# Designing a minibinder against a head-to-tail stopper

How can a small helical protein cover a greasy surface while accommodating the charges around it? The target, a head-to-tail stopper from unclassified Dolichocephalovirinae (possibly one domain of it), presents a largely hydrophobic helix beside strands and loops bearing polar groups. The binder has 91 residues.

Target sequence: MRAILRRAIRQAFLALGDIPVKATYKVKTSDSVYDPETGTSSTPSQLIDLPLVAFTRFTVKEMDRDPKIAAKDVKVLFPMEDLGREPSEDDTVIDNKGREWEIVRVLGEPSEQLGMLQCRLS

Starting binder: GLVEIEEKVDELFEMADNNEDEEEIVEKIEELIEQIDPEVARKNLSGAMRDLLALAKELDPEVRKIIFKIIPIFLLVAIRYEEEKEEEEHH

A model of the two together, with the target as the first chain:
């Protein structure tokens, strides 16, 4: 049952053709690592590649009914299987143009097969 | 136009959330798929959405409700993309 829906969702993203883009899911929270070669401190890469991500806007009625949704917010969609972890409001989505989108809310759905996030540009 | 499609999508979200008659939801989804011209909604997308709808008939009610909301989402994504693409090319 879950596997059938998982495949159907992936096929739906593939059917969108060139609309989905590659994006990067940036996980917050790792200990900083000092790099003696550069003399700098950095957080180790906590980046997860998402090969099929669609960005869309909320509808006017969705915004009218939910004051937590701002006009510039986007709904970010992806096959949940590509993430491999629970999404968190602490995390960030980096789109294919390098723009960083903060996750305002995880919009969750009962199947857990479609990733759905409310995001806002930093 | 896009406004009319967005209104139909919002109506479908409400119908699914309110557990309205599933046959009526299916009819409205089929109408939405047919209203989206293959040129606008991409030919493969209509087929994939019809496949999802057919799959919903074989699934548990909770999973079926999810498919009823996913189909309008994918259709809306496609329509908005084509509208934005045309605006960039002309403006």
């Amino acid at each position: 049952m879950r596997a059938i829906l998982r495949r159907a969702i992936r096929q739906a993203f593939l059917a969108l053709g060139d609309i989905p883009v590659k994006a990067t899911y940036k996980v917050k929270t790792s200990d900083s690592v000092y790099d003696p070669e550069t003399g700098t401190s950095s957080t180790p890469s906590q980046l997860i590649d998402l090969p099929l991500v669609a960005f869309t806007r909320f509808t006017v009625k969705e915004m009218d009914r939910d004051p937590k949704i701002a006009a510039k917010d986007v709904k970010v969609l992806f096959p949940m299987e590509d993430l491999g972890r629970e999404p968190s409001e602490d995390d960030t989505v980096i789109d294919n143009k390098g723009r960083e989108w903060e996750i305002v809310r995880v919009l969750g759905e009962p199947s857990e097969q479609l990733g759905m996030l409310q995001c806002r540009l930093s | 136009g896009l406004v009319e499609i967005e209104e139909k999508v919002d109506e479908l979200f409400e119908m699914a959330d309110n557990n309205e008659d599933e046959e009526e939801i299916v009819e409205k989804i089929e109408e939405l798929i047919e209203q989206i011209d293959p040129e606008v909604a991409r030919k493969n997308l209509s087929g994939a959405m019809r496949d999802l709808l057919a799959l919903a008939k074989e699934l548990d009610p909770e999973v079926r409700k999810i498919i009823f909301k996913i189909i309008p989402i994918f259709l809306l994504v496609a329509i908005r993309y084509e509208e934005e693409k045309e605006e960039e090319e002309h403006h």

All structures and outcomes here come from comparing computer predictions, and none is measured. Each variant is built on the best design so far and judged against it. Substitutions are always in the binder.

## I70R

Ile70, in the binder's fourth helix, packs against target Ile9 and Leu114. Once I70R is made, the predicted interaction is severely undermined. No reliable pose emerges, probably because a charge is costly to bury between hydrocarbon side chains. Ile70 stays.

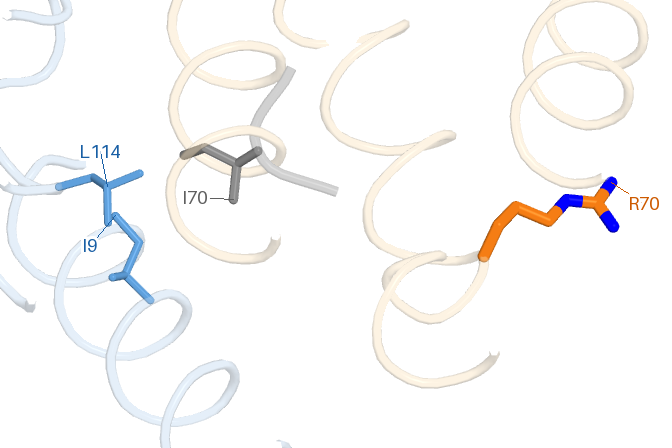
I70R overlaid on the earlier pose near target Ile9 and Leu114, with the old side chain gray, the new one orange and target residues blue. Here and below, any dashes link polar atoms that lie close in one sampled model; the text goes by what most predictions agree on, which may be fewer bonds.

## V63M

Val63, on the same helix, only grazes target Leu5. According to the prediction, the V63M variant binds better. Methionine packs against target Ser111, suggesting that a longer, flexible side chain reaches surface that valine cannot. V63M is carried forward.

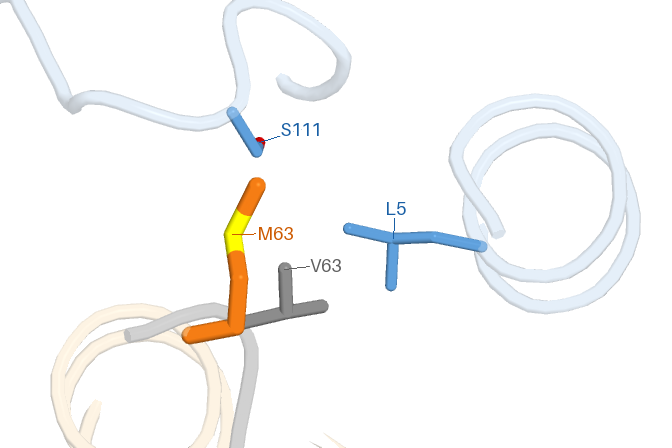
V63M near target Leu5 and Ser111.

## R42H/R80M

Binder loop residue Arg42 forms a salt bridge with target Asp18, hydrogen-bonds to the Leu16 backbone and packs against Leu16 and Ile19. Arg80, in helix 4, hydrogen-bonds to target Thr56 and the backbone of Arg57, lying against that like-charged residue.

The R42H/R80M mutant should bind less avidly, and is dropped. His42 trades the salt bridge for a hydrogen bond, while Met80 only packs against target Arg57 and Thr59. Either loss of polar bonding could matter.

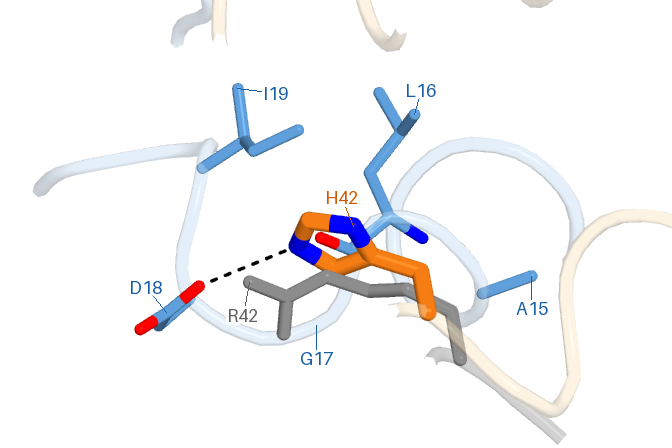
R42H beside target Leu16, Asp18 and Ile19.

## L59I/Y81L

Binder Leu59, in a loop, touches target Met1, and Tyr81, in helix 4, rests on target Ile19. For predicted binding, L59I/Y81L is very harmful and is discarded. Both replacements keep their partners, and binder Lys85 gains a salt bridge with target Asp18, so the contacts do not explain the decline.

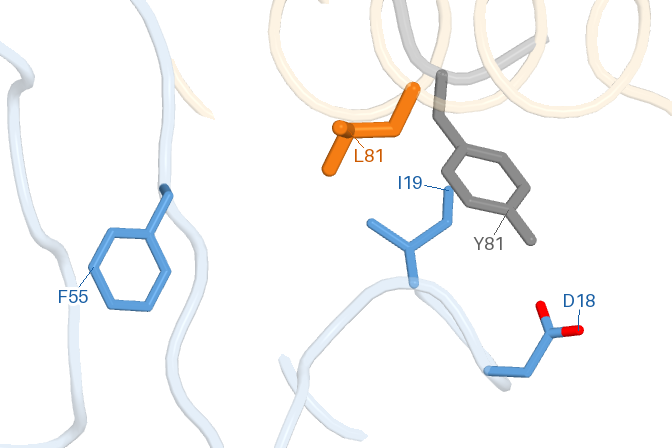
Y81L near target Asp18, Ile19 and Phe55.

## R80T/Y81I

These substitutions replace the arginine bonded to target Thr56 and Arg57 and the tyrosine on Ile19. Once both are made, the modelled interaction is greatly weakened, so neither is kept. Thr80 still bonds to Thr56 and Ile81 touches Ile19, but binder Arg42 loses its packing on Ile19. Removing the ring at 81, common to this variant and the previous one, is a suspect.

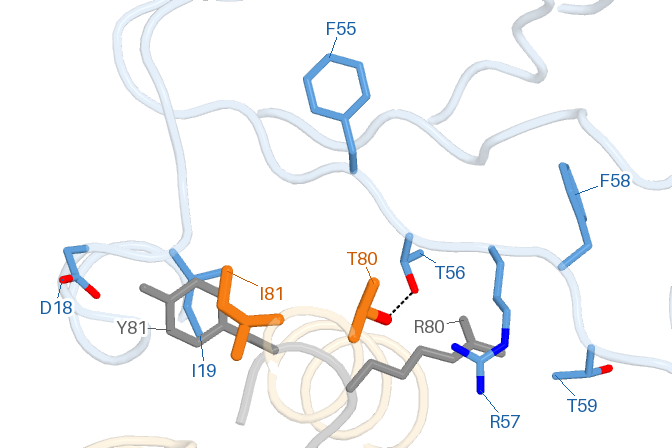
R80T/Y81I near target Ile19, Thr56 and Arg57.

## E62D/F74N

In helix 4, Glu62 brushes target Pro110, while Phe74 nestles against target Ala12, Phe13 and Leu16. According to the prediction, E62D/F74N binds worse, and it is set aside. Asp62 has no stable partner, and Asn74 hydrogen-bonds to the Ala12 backbone but loses Phe13. An amide may suit this greasy patch poorly, though the pair cannot be separated.

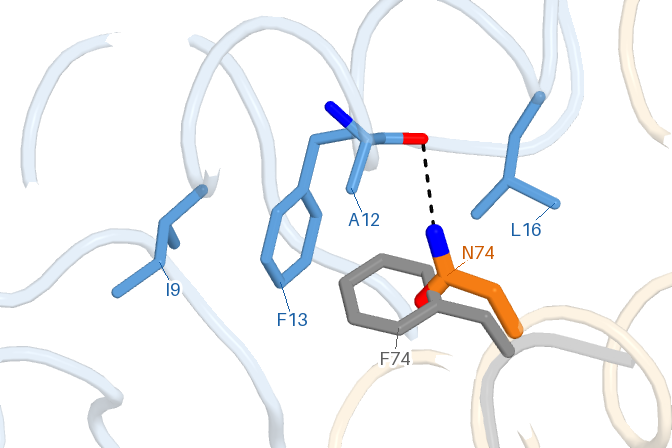
F74N near target Ala12, Phe13 and Leu16.

## F74L/R80L

Leucines replace the binder's ring on target Ala12, Phe13 and Leu16 and its arginine at Thr56 and Arg57. The mutant should bind about as well as the best design so far, which stays. Leu74 retains only Phe13, and Leu80 packs against Arg57 and Thr59. New contacts from the binder's first helix, including a salt bridge from Asp10 to target Lys61, may offset the losses.

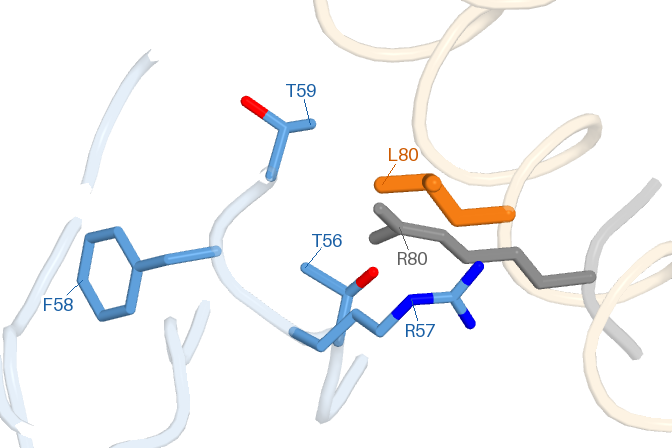
R80L near target Thr56, Arg57 and Thr59.

## E58F/F74Y

Glu58, in binder helix 3, has no lasting target contact, whereas Phe74 lies against target Ala12, Phe13 and Leu16. For predicted binding, E58F/F74Y is severely damaging and is rejected. The model finds no dependable pose. Tyrosine's hydroxyl may be hard to accommodate in the hydrophobic patch, but Phe58 could also be responsible.

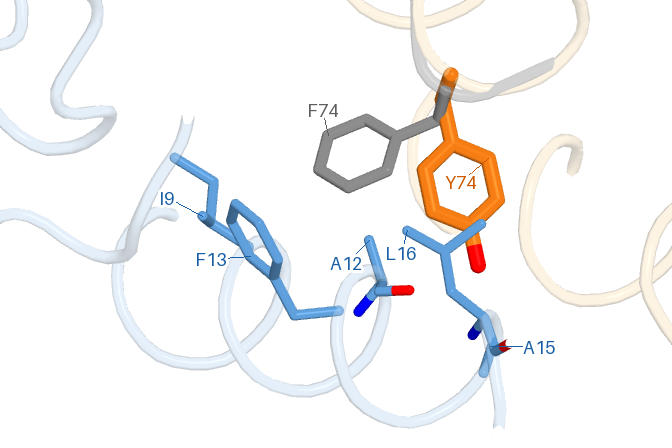
F74Y overlaid on the earlier pose near target Ala12, Phe13 and Leu16.

## R80L

Here Arg80, with its hydrogen bonds to target Thr56 and Arg57, changes alone. Once R80L is made, the predicted interaction is essentially preserved, and the substitution is not adopted. Leucine simply packs against Arg57. Relief from charge repulsion may balance the lost hydrogen bonds.

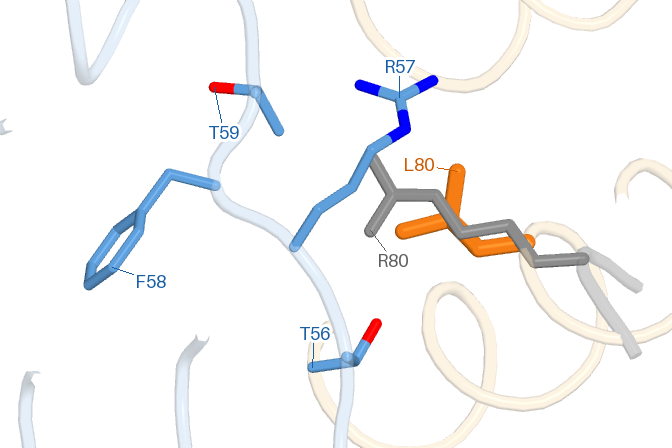
R80L beside target Thr56, Arg57 and Thr59.

## L45I/E62R

Leu45, in binder helix 3, packs against target Leu16, and Glu62 skims target Pro110. According to the prediction, L45I/E62R binds worse, so it is dropped. Both contacts persist, leaving the cause unclear.

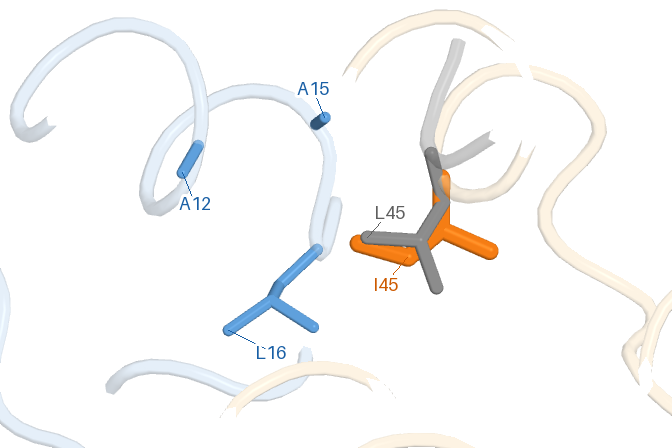
L45I near target Ala12, Ala15 and Leu16.

## D10S/D51T

Asp10, in binder helix 1, hydrogen-bonds to target Thr59 and packs against Thr59 and Lys61. Asp51, in helix 3, has no regular partner. The D10S/D51T mutant should bind more avidly, and becomes the best design so far.

Ser10 hardly reaches Lys61, Thr51 makes no steady contact, and binder Ile73 shifts from target Leu77 to Leu114. Removing a negative charge near target Glu62 might help, but neither substitution can be credited alone.

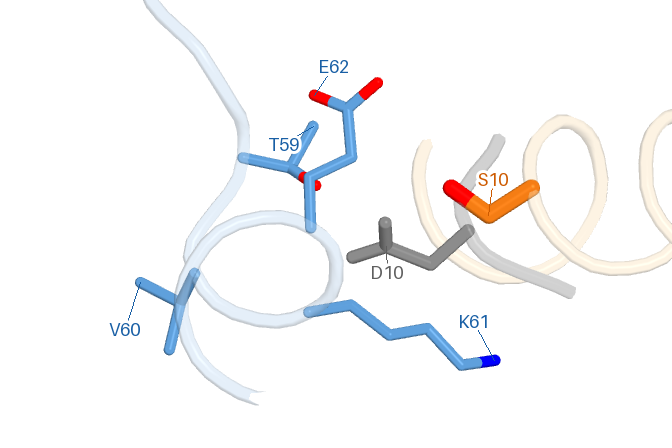
D10S near target Thr59, Lys61 and Glu62.

## M63D/I70P

Binder Met63 now packs against target Leu5, and Ile70 lightly touches target Ile9, Glu109 and Leu114. For predicted binding, M63D/I70P is highly detrimental and is discarded. No credible pose is found. Aspartate brings charge to a nonpolar contact and proline tends to break helices, so either could be the cause.

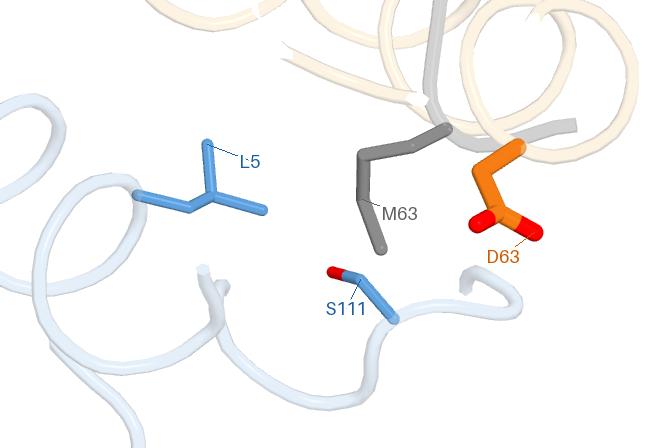
M63D overlaid on the earlier pose near target Leu5 and Ser111.

## L52W

Leu52, in binder helix 3, sits against target Ala8. Once L52W is made, the computed interaction is sharply weakened, so leucine stays. Tryptophan touches Ala8, Ile9 and Ala12, but binder Ile67 loses target Leu5 and Ile73 loses target Leu114. The bulky ring probably wedges neighbouring contacts apart.

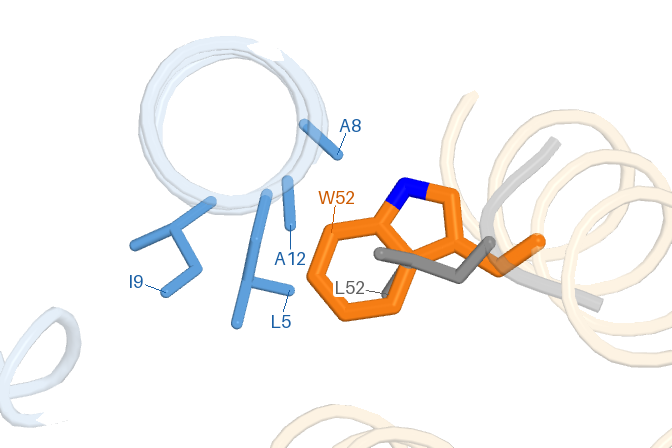
L52W among target Leu5, Ala8, Ile9 and Ala12.

## F74M

Binder Phe74 now contacts target Leu114 as well as Ala12, Phe13 and Leu16. According to the prediction, F74M binds much worse and is not kept. Methionine loses both leucines, suggesting that a flexible chain cannot cover this patch as the broad ring does.

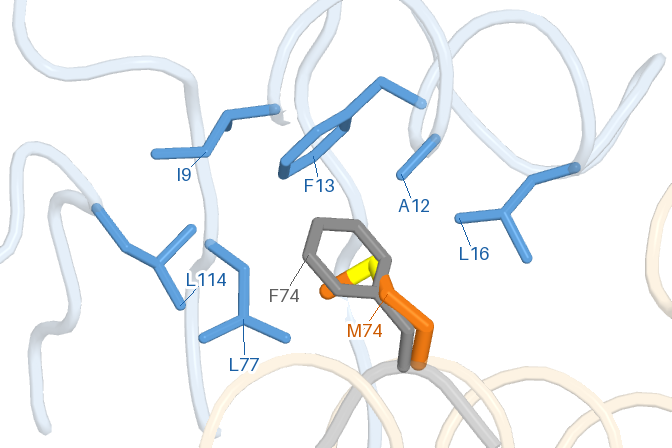
F74M near target Ala12, Phe13, Leu16 and Leu114.

## F74L

The same ring, spanning target Ala12, Phe13, Leu16 and Leu114, becomes leucine. The mutant should bind far less avidly, so Phe74 stays. Leu74 holds only Phe13, and binder Val77 loses target Leu16, which suggests underfilling. F74L was tolerated alongside R80L in an earlier design, so its cost appears to depend on context.

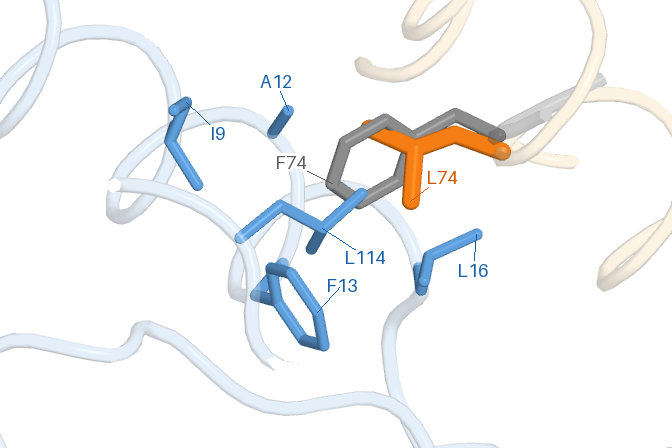
F74L near target Ala12, Phe13, Leu16 and Leu114.

## K28R/I73Q

Lys28, in binder helix 2, has no steady target contact, and Ile73, in helix 4, packs against target Leu114. For predicted binding, K28R/I73Q is beneficial, and both are carried forward. Gln73 keeps Leu114, adds Met116 and hydrogen-bonds to Lys75, all on the target's strands. Its nonpolar stem and polar tip plausibly suit this mixed surface, though Arg28, still without a partner, may contribute indirectly.

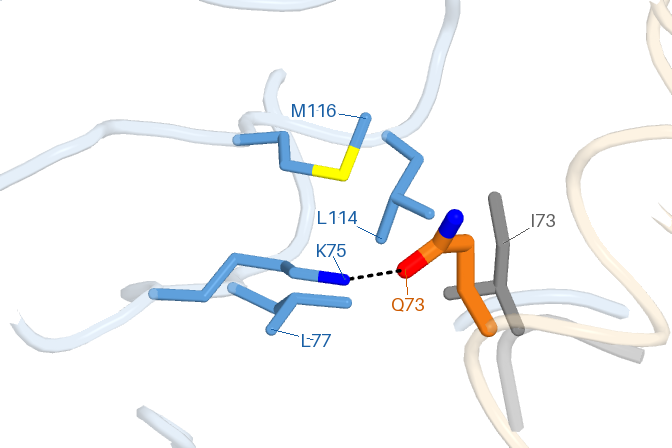
I73Q near target Lys75, Leu114 and Met116.

## E14K/R80L

Glu14, in binder helix 1, forms salt bridges with target Lys61 and Arg65, while Arg80 now packs against target Thr59. Once E14K/R80L is made, the predicted interaction is badly undermined, and the pair is rejected. Lys14 merely packs against Arg65, and Leu80 contacts target Arg57. Since R80L alone was neutral earlier, the charge reversal is the likelier cause.

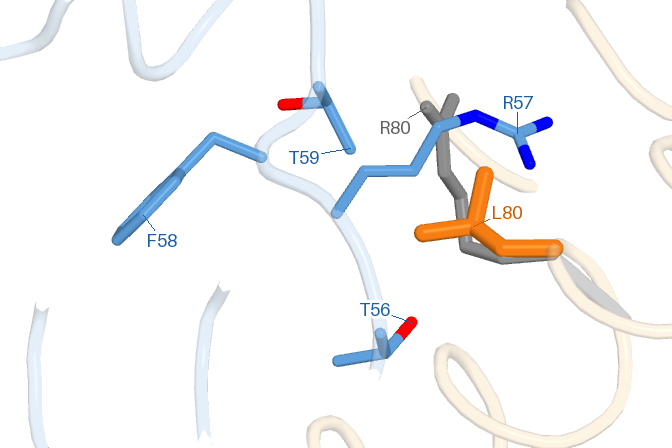
R80L near target Arg57 and Thr59.

## R80L/Y81H

Binder Arg80 rests on target Thr59, and Tyr81 on target Ile19. According to the prediction, R80L/Y81H binds about the same, and the best design so far stays. Leu80 packs against Arg57 and Thr59, and His81 keeps Ile19. A flat ring may serve here better than leucine or isoleucine, although position 81 is never changed alone.

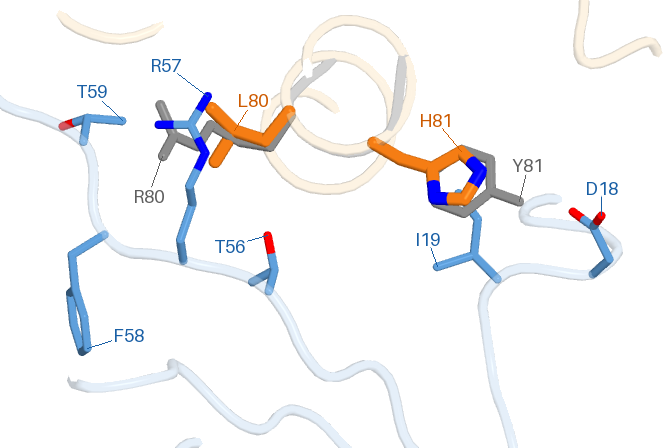
R80L/Y81H near target Ile19, Arg57 and Thr59.

## L52W/Q73R

Binder Leu52 touches target Ala8, while Gln73 bonds to target Lys75 and packs against Leu114 and Met116. The L52W/Q73R mutant should bind far less avidly, and is discarded. No trustworthy pose emerges. Tryptophan was already costly alone, and arginine may add repulsion from Lys75.

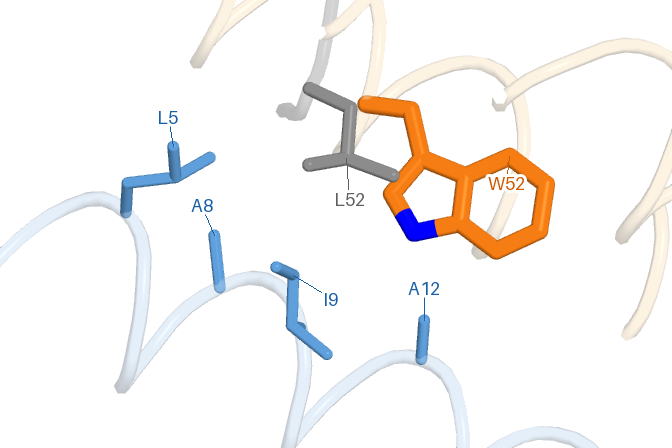
L52W overlaid on the earlier pose near target Ala8, Ile9 and Ala12.

## The resulting design

The best design overall carries D10S/K28R/D51T/V63M/I73Q. It is predicted to bind far better than the starting binder, with a confidently modelled interface.

Final binder: GLVEIEEKVSELFEMADNNEDEEEIVERIEELIEQIDPEVARKNLSGAMRTLLALAKELDPEMRKIIFKIIPQFLLVAIRYEEEKEEEEHH

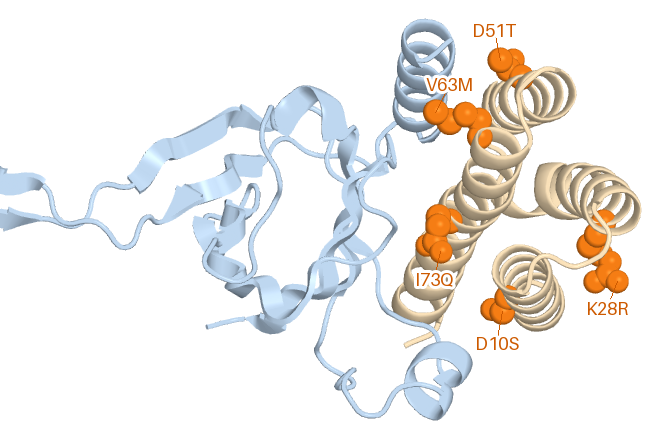
The final complex, with the target pale blue, the binder pale orange and side chains that differ from the start as orange spheres.

## What this target wants

The predictions favor a closely fitted hydrophobic core. Binder Phe74 spans target Ala12, Phe13, Leu16 and Leu114, flanked by nonpolar Ile70 and Val77. Met63 and Ile67 cover target Leu5, while Leu52 fits against target Ala8.

Around that core, they favor matched polar groups, on evidence from paired substitutions: binder Gln73 at target Lys75, acidic Glu14 at Lys61 and Arg65, and basic Arg42 at Asp18. A ring at binder position 81 appears to suit target Ile19, while position 80 accepts arginine or leucine.

The models argue against charge at binder position 70, tryptophan at 52 and smaller side chains at 74. Less directly, they discourage proline in helix 4 and positive charge facing the target's lysines and arginines.